Designing a nanobody against a Planctomycetota protein

A tyrosine on one of the target's helices offers a broad aromatic face, in a site shared with an arginine, acidic residues and an asparagine-bearing loop. The target is a Planctomycetota protein, or perhaps one domain of it, annotated as "signal peptide prediction". Every structure and outcome here is computed, and none is measured.

The target sequence is: MRIIRYLWASPYTALGCLVGATALATGGSGKLVDGVWEFHGGAAVRFLNRLPLPNVAAITLGHSVIGRTAQALEDTRSHERVHVRQFERWGFFMGPAYLGCSVVLWLRGRDYYRDNPFEREAYAKQ

The starting nanobody is: QVQLQESGGGLVQTGGSLRLSCKASGRDFKYYGMAWSRQAPGKQREFVASISSSKGYPYYSGSVKGRFTVSRDNAKETVYLQMNDLKPEDSAVYYCAATFGHYNYEDLNFFDYWGRGTQVTVSS

Structure prediction before any mutation:
């Protein structure tokens, strides 16, 4: 059961771990927390700054989470674990599904982050 | 959209204490990160303290750490700033601010909603 979930989400986990490796190489840190790799600091902060929401504290990629600081990772852990479960359900399609929802919301003049169904679920279940 | 109303400011002597309150009106208060800033005459707006969304982790500027305590009561939709051991340099208008979601709560540029402010004056 769990190995299938890891394999289904693994393209995103691989991307997250690549970002995590750059954090480790540039003075950041990483650790495994309840089956999820958490990385912070170093080049990971620059990665976060390039996102459409540059003020975000953390982001989930499969079974990995990239945060600005260790405290950001701790403070957001429950929220980001909902996203981990979303990656387990949607697998490869999580990226297109999330972005597609945000594009539709943006085109309709809505808040493409706050109103995104994936974010609404994460805030509701965190 | 959320509206913020600060209260609790006033005149206090050096070494005294005040507790500021910021009542939020709107929905989903627990999902907002909250901050306190201050601005003295002729100075730039300065970060004082913030508290993350939900159960709340506090952040403090170096100048107030150990003297001020930020807290939140989600049921009352209110954030508090307990200010102890007040000094004349703490005199300023104190503003409450809010932002939705999980952000860098020490950067005031990312707070979308602001209150009108409450004056704190610390006499020598």
């Amino acid at each position: 059961m769990r190995i299938i979930r890891y394999l289904w989400a693994s393209p995103y986990t691989a991307l997250g771990c690549l970002v995590g490796a750059t954090a480790l190489a540039t003075g950041g840190s990483g650790k495994l927390v309840d089956g999820v790799w958490e990385f912070h600091g170093g080049a990971a902060v620059r990665f976060l700054n390039r996102l459409p929401l540059p003020n975000v504290a953390a982001i989930t990629l499969g079974h990995s989470v990239i945060g600005r600081t260790a405290q950001a990772l701790e403070d957001t852990r429950s929220h980001e674990r909902v996203h981990v479960r979303q990656f387990e359900r949607w697998g490869f399609f999580m990226g297109p599904a999330y972005l597609g929802c945000s594009v539709v919301l943006w085109l309709r003049g809505r808040d493409y982050y706050r109103d995104n169904p994936f974010e609404r679920e994460a805030y509701a279940k965190q | 959209q959320v509206q913020l109303q600060e209260s609790g400011g006033g005149l206090v002597q050096t070494g005294g204490s005040l507790r500021l309150s910021c009542k939020a009106s709107g929905r989903d208060f627990k999902y907002y990160g909250m901050a306190w800033s201050r601005q003295a005459p002729g100075k730039q707006r300065e970060f004082v303290a913030s508290i993350s969304s939900s159960k709340g982790y506090p952040y403090y500027s170096g100048s107030v750490k150990g003297r001020f305590t930020v807290s939140r009561d989600n049921a009352k939709e209110t954030v508090y700033l307990q200010m102890n051991d007040l000094k004349p340099e703490d005199s300023a208008v104190y503003y409450c601010a809010a932002t939705f979601g999980h952000y860098n709560y020490e950067d005031l540029n990312f707070f979308d909603y602001w209150g009108r402010g409450t004056q704190v004056t610390v006499s020598s």

Numbering runs sequentially along each chain, with no antibody scheme. Every change is made in the binder, on the best design so far, which we call the incumbent.

Say we put serine in place of Tyr59, which grazes the target's Gln71 and Asp75, and methionine in place of Phe100, which lies against its Arg114 and Tyr123. Gain, loss or no real change? A predicted loss, with no dependable arrangement of the complex. Flexible methionine may substitute poorly for a flat ring, though either change could be responsible.

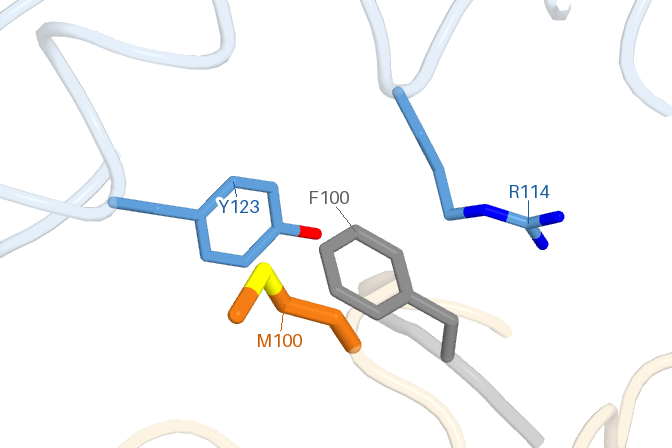
Methionine in place of Phe100 near Arg114 and Tyr123, with the old side chain gray, the new one orange and target residues blue. Throughout, dashed lines are the polar contacts of just the one model drawn; the text follows the consensus of the predictions, so the two can differ.

Tyr57 in CDR2 rests on the target's Gln71, while Tyr105 has no steady partner. Would alanine in place of Tyr57, with lysine in place of Tyr105, compromise the hold? Yes, severely, the prediction says, and the binder's position becomes uncertain. Removing a contacting ring is the likelier cause, but the added charge may matter too.

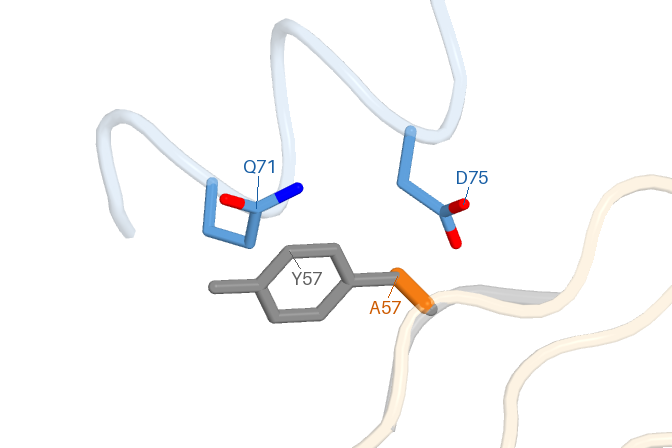
Alanine in place of Tyr57 near the target's Gln71 and Asp75, with the variant laid onto the earlier pose.

Pro58 makes no lasting contact, and Tyr103 in CDR3 leans on the target's Asn55 and Val56. Would alanine in place of Pro58, with phenylalanine in place of Tyr103, hurt the grip? No, predicted binding improves greatly, and this becomes the incumbent. Phe103 additionally reaches the target's Tyr113, and Ala58 brushes its Gln71. The binder's Ser54 and Lys55 gain hydrogen bonds to the backbone of the target's Asp75 and Glu74, respectively. Losing proline may let CDR2 settle, and losing the hydroxyl may suit nonpolar neighbors; we cannot divide the credit.

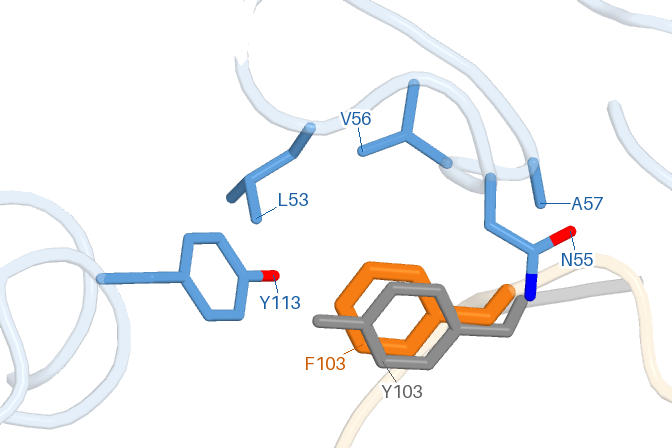
Phenylalanine in place of Tyr103 among the target's Asn55, Val56 and Tyr113.

Where does the next step stand, with isoleucine in place of Ala58, lightly touching the target's Gln71, and aspartate in place of Phe100, against its Arg114 and Tyr123? Far behind the incumbent in predicted binding, with no reliable pose. Aspartate might seem a natural partner for arginine, but it probably cannot replace the ring's packing surface. Isoleucine may also crowd CDR2.

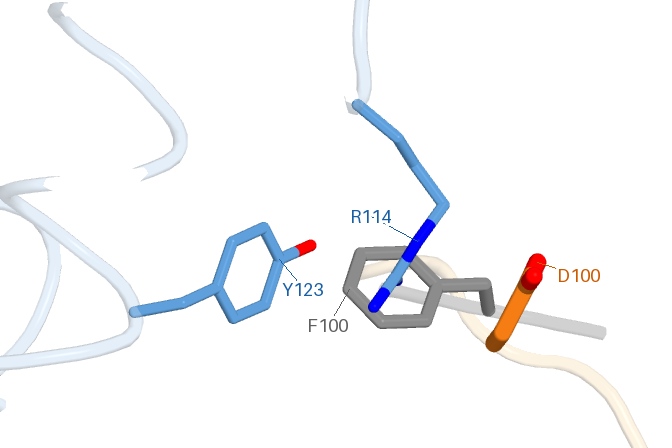
Aspartate in place of Phe100 beside the target's Arg114 and Tyr123.

The binder's Lys55 and Tyr57 both now lie along the target's Glu74 and Asp75 and hydrogen-bond there. Tyr57 also covers its Gln71, while Lys55 sits near its like-charged Arg77. Is tyrosine in place of Lys55, with serine in place of Tyr57, better, worse or equivalent? Much worse, as modelled. The new tyrosine finds no steady partner, although the serine hydrogen-bonds to Gln71 and Asp75. Those bonds apparently cannot repay the lost packing and the lost positive charge beside acidic residues.

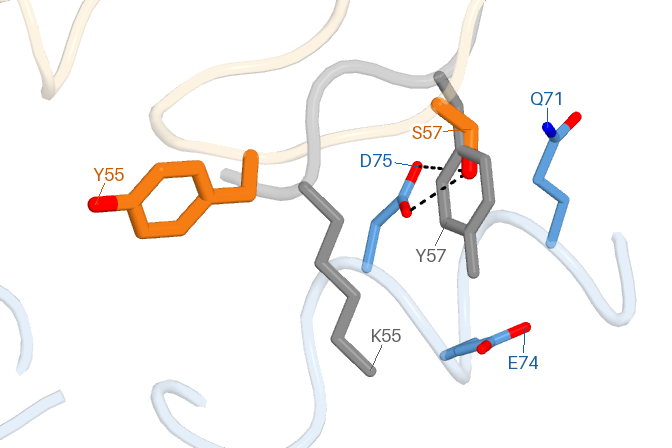
Tyrosine in place of Lys55 and serine in place of Tyr57, by the target's Gln71, Glu74 and Asp75.

What happens with leucine in place of Gly101, which only skims the target's Tyr123? Predicted binding deteriorates sharply, and no trustworthy complex emerges. This change comes alone, so the position itself matters. Probably there is no room for leucine, or CDR3 needs a backbone shape that glycine adopts more easily.

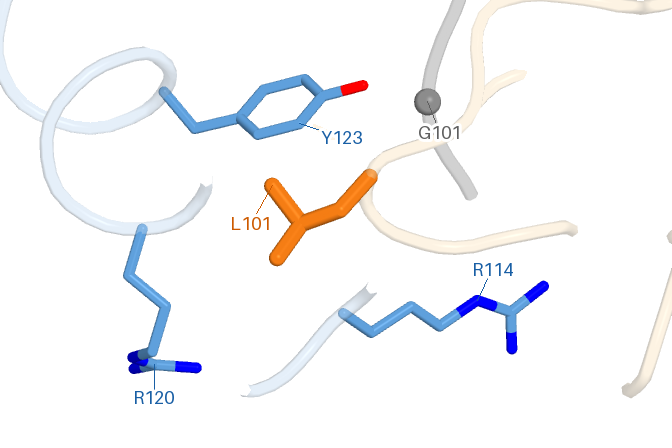
Leucine in place of Gly101 near the target's Arg114, Arg120 and Tyr123.

Say we put asparagine in place of Tyr59, now resting on the target's Gln71, and leucine in place of Phe100, against its Arg114 and Tyr123. Gain, loss or neither? A large predicted loss, with the docking left unresolved. Leucine is hydrophobic but not flat, so shape may count here, although Phe100 has not been changed alone.

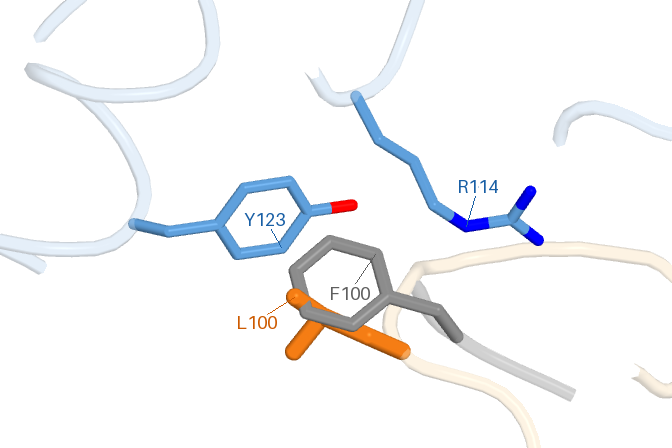
Leucine in place of Phe100 beside the target's Arg114 and Tyr123.

Phe103 touches the target's Asn55, Val56 and Tyr113, and Phe110 touches its Asn55. Would tyrosine in place of each compromise the hold? Yes, it is expected to loosen. Both rings reach the target's Pro54, but residue 103 leaves Tyr113, and the binder's Ser54 and Lys55 lose packing against the acidic helix. The hydroxyls may shift how the whole binder sits.

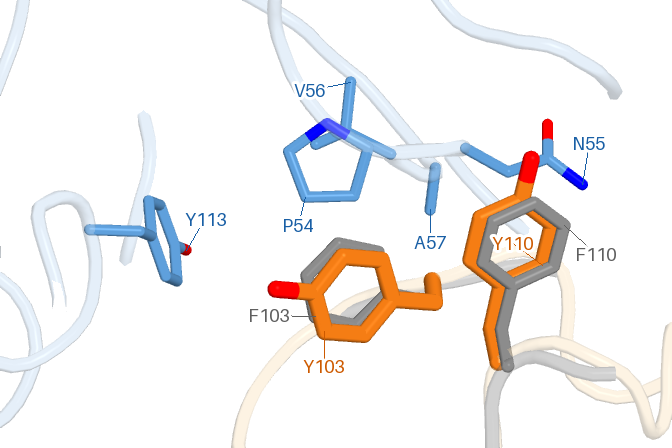
Tyrosine in place of Phe103 and of Phe110, around the target's Pro54, Asn55, Val56 and Tyr113.

Would isoleucine in place of Phe103 alone, giving up the ring that meets the target's Asn55, Val56 and Tyr113, hurt the grip? No, predicted binding holds about steady, and the incumbent stays. Isoleucine keeps only Asn55. Elsewhere, the binder's Ala58 gains a backbone hydrogen bond to Gln71, while its Tyr31 loses a bond to Tyr123 and its Lys55 loses packing on Glu74. A ring seems dispensable at 103.

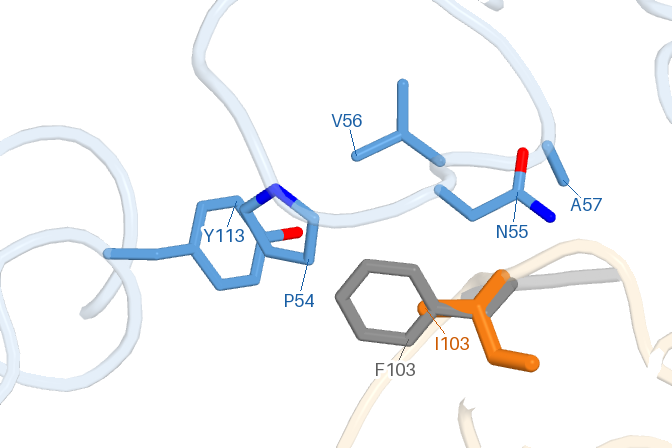
Isoleucine in place of Phe103 near the target's Asn55, Val56 and Tyr113.

Tyr32 in CDR1 hydrogen-bonds to the target's Arg114. Where do we stand with leucine in place of Tyr32 and alanine in place of Phe103, the ring beside the target's Asn55, Val56 and Tyr113? Far behind the incumbent, by computation, and without a credible pose. Leucine cannot make that hydrogen bond, and alanine may be too small even for a tolerant position.

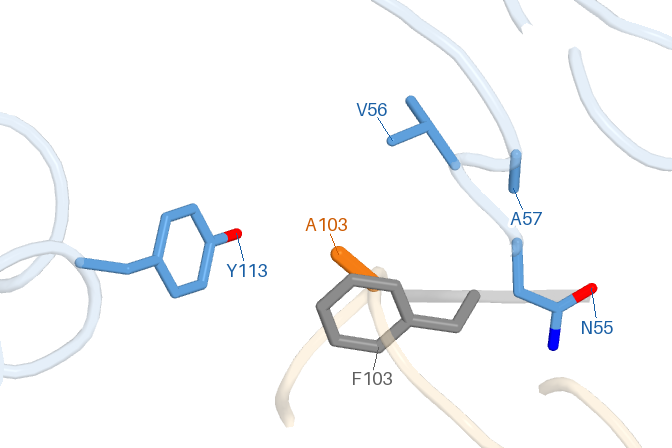
Alanine in place of Phe103 near the target's Asn55, Val56 and Tyr113.

His102 nestles among the target's Thr76, His79 and Tyr123, hydrogen-bonding to Gln126 and, through its backbone, to Ala57 and Tyr123. Is phenylalanine in place of His102, with threonine in place of Phe103 on the target's Asn55 loop, better, worse or equivalent? About equivalent in prediction, so neither is kept. Phe102 loses the hydrogen bonds but retains the packing and adds Asp75, while Thr103 bonds to the backbone of Asn55. Filling the space at 102 with a ring may matter more than polarity.

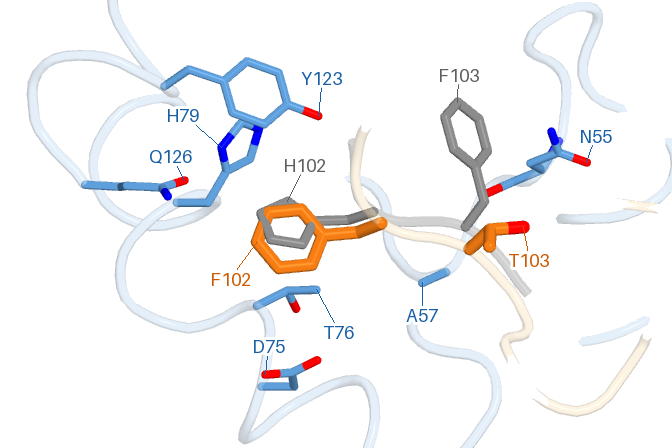
Phenylalanine in place of His102 and threonine in place of Phe103, by the target's Asn55, Thr76, His79 and Tyr123.

Neither Thr99 nor Asp112 touches the target steadily. What happens with isoleucine in place of Thr99 and glutamate in place of Asp112? Predicted binding improves, and both are carried forward. Ile99 still has no partner, and Glu112 approaches the target's like-charged Asp111, so the contacts do not explain the gain.

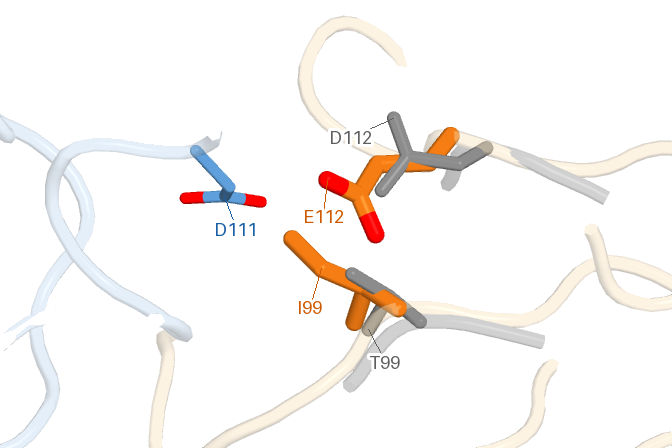
Isoleucine in place of Thr99 and glutamate in place of Asp112, with the target's Asp111.

Say we put phenylalanine in place of Ser53, a CDR2 residue with no regular contact. Gain, loss or no real change? A predicted gain, giving a new incumbent. The ring settles against the target's Tyr123, and the binder's Lys55 no longer sits close to the target's Arg77. This change stands alone, and added aromatic packing is its likeliest benefit.

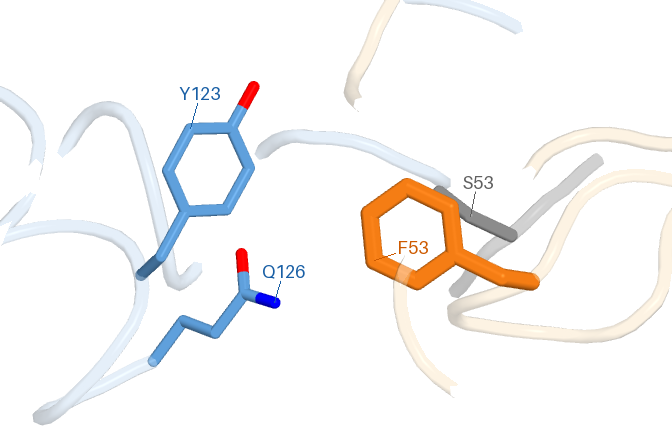
Phenylalanine in place of Ser53 beside the target's Tyr123 and Gln126.

Tyr57 spans the target's Gln71, Glu74 and Asp75, and His102 sits among its Thr76, His79 and Tyr123. Would lysine in place of Tyr57, with glutamate in place of His102, compromise the hold? Yes, it is predicted to weaken greatly, leaving no convincing placement. Lysine looks suited to acidic neighbors, but both rings are gone, and enclosing glutamate near Asp75 could be costly.

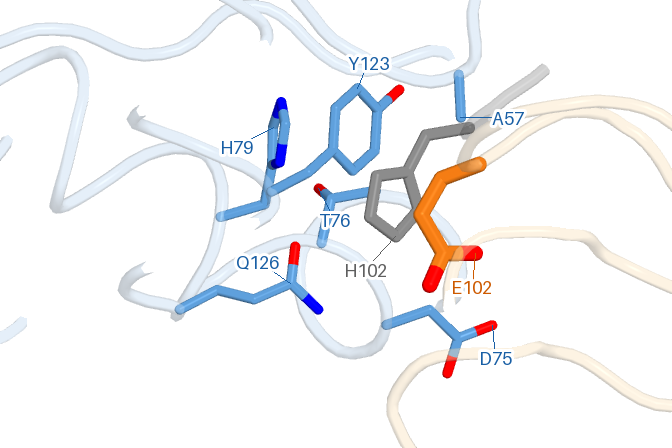
Glutamate in place of His102 among the target's Asp75, Thr76, His79 and Tyr123.

Would arginine in place of Asn109, which has no steady target contact, hurt the grip? No, computed binding stays roughly level, and the incumbent remains. Arginine finds no partner either, presumably because it lies too far from the target.

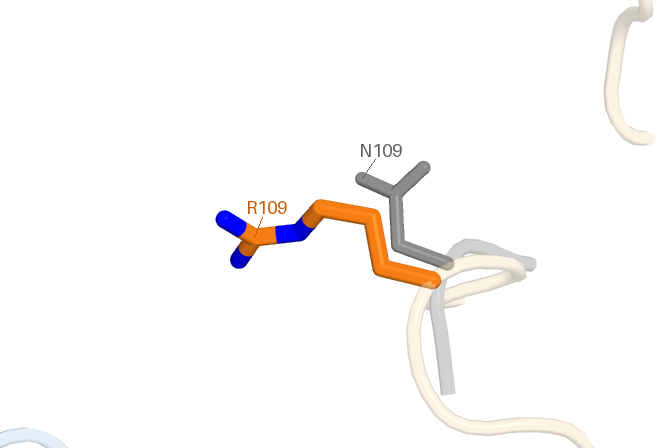
Arginine in place of Asn109, with no target residue close enough to draw.

Ser52 hydrogen-bonds to the target's Asp75, and Tyr57 covers its Gln71, Glu74 and Asp75, bonding to Glu74. Where does leucine in place of Ser52, with glutamine in place of Tyr57, leave us? Far behind the incumbent in predicted binding. Leucine touches Asp75 without bonding, glutamine has no steady partner, and the binder's Ser54 lets go of Asp75. New hydrogen bonds from its Tyr59 and Asn104 apparently cannot compensate for the disturbed CDR2.

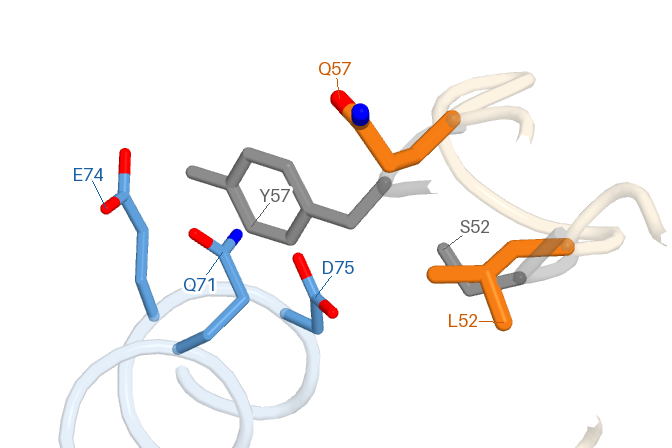
Leucine in place of Ser52 and glutamine in place of Tyr57, by the target's Gln71, Glu74 and Asp75.

The best design overall carries Phe53, Ala58, Ile99, Phe103 and Glu112. Its interface is confidently modelled, and it is predicted to bind far better than the start.

Its sequence is: QVQLQESGGGLVQTGGSLRLSCKASGRDFKYYGMAWSRQAPGKQREFVASISFSKGYAYYSGSVKGRFTVSRDNAKETVYLQMNDLKPEDSAVYYCAAIFGHFNYEDLNFFEYWGRGTQVTVSS

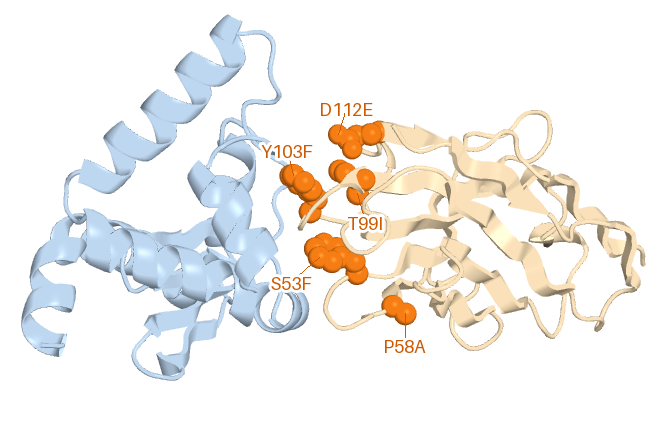
The final complex, with the target pale blue, the binder pale orange and side chains that differ from the start as orange spheres.

So what does this target want? The predictions favor rings around its Tyr123, supplied by the binder's Phe53, Phe100 and His102, with glycine kept at 101. Its Arg114 takes a salt bridge from Asp28 and a hydrogen bond from Tyr32. Along its Gln71, Glu74 and Asp75, they favor small hydroxyl side chains at binder positions 52 and 54, lysine at 55 and tyrosine at 57. Its Asn55 loop meets Phe103, Phe110 and the backbone of Asn104, with some latitude at 103.

The predictions argue against bulk at 101, added hydroxyls at 103 and 110 together, and giving up the ring at 57 or 100. Those rings were only ever replaced alongside other changes, so that last warning rests on a consistent pattern rather than an isolated test.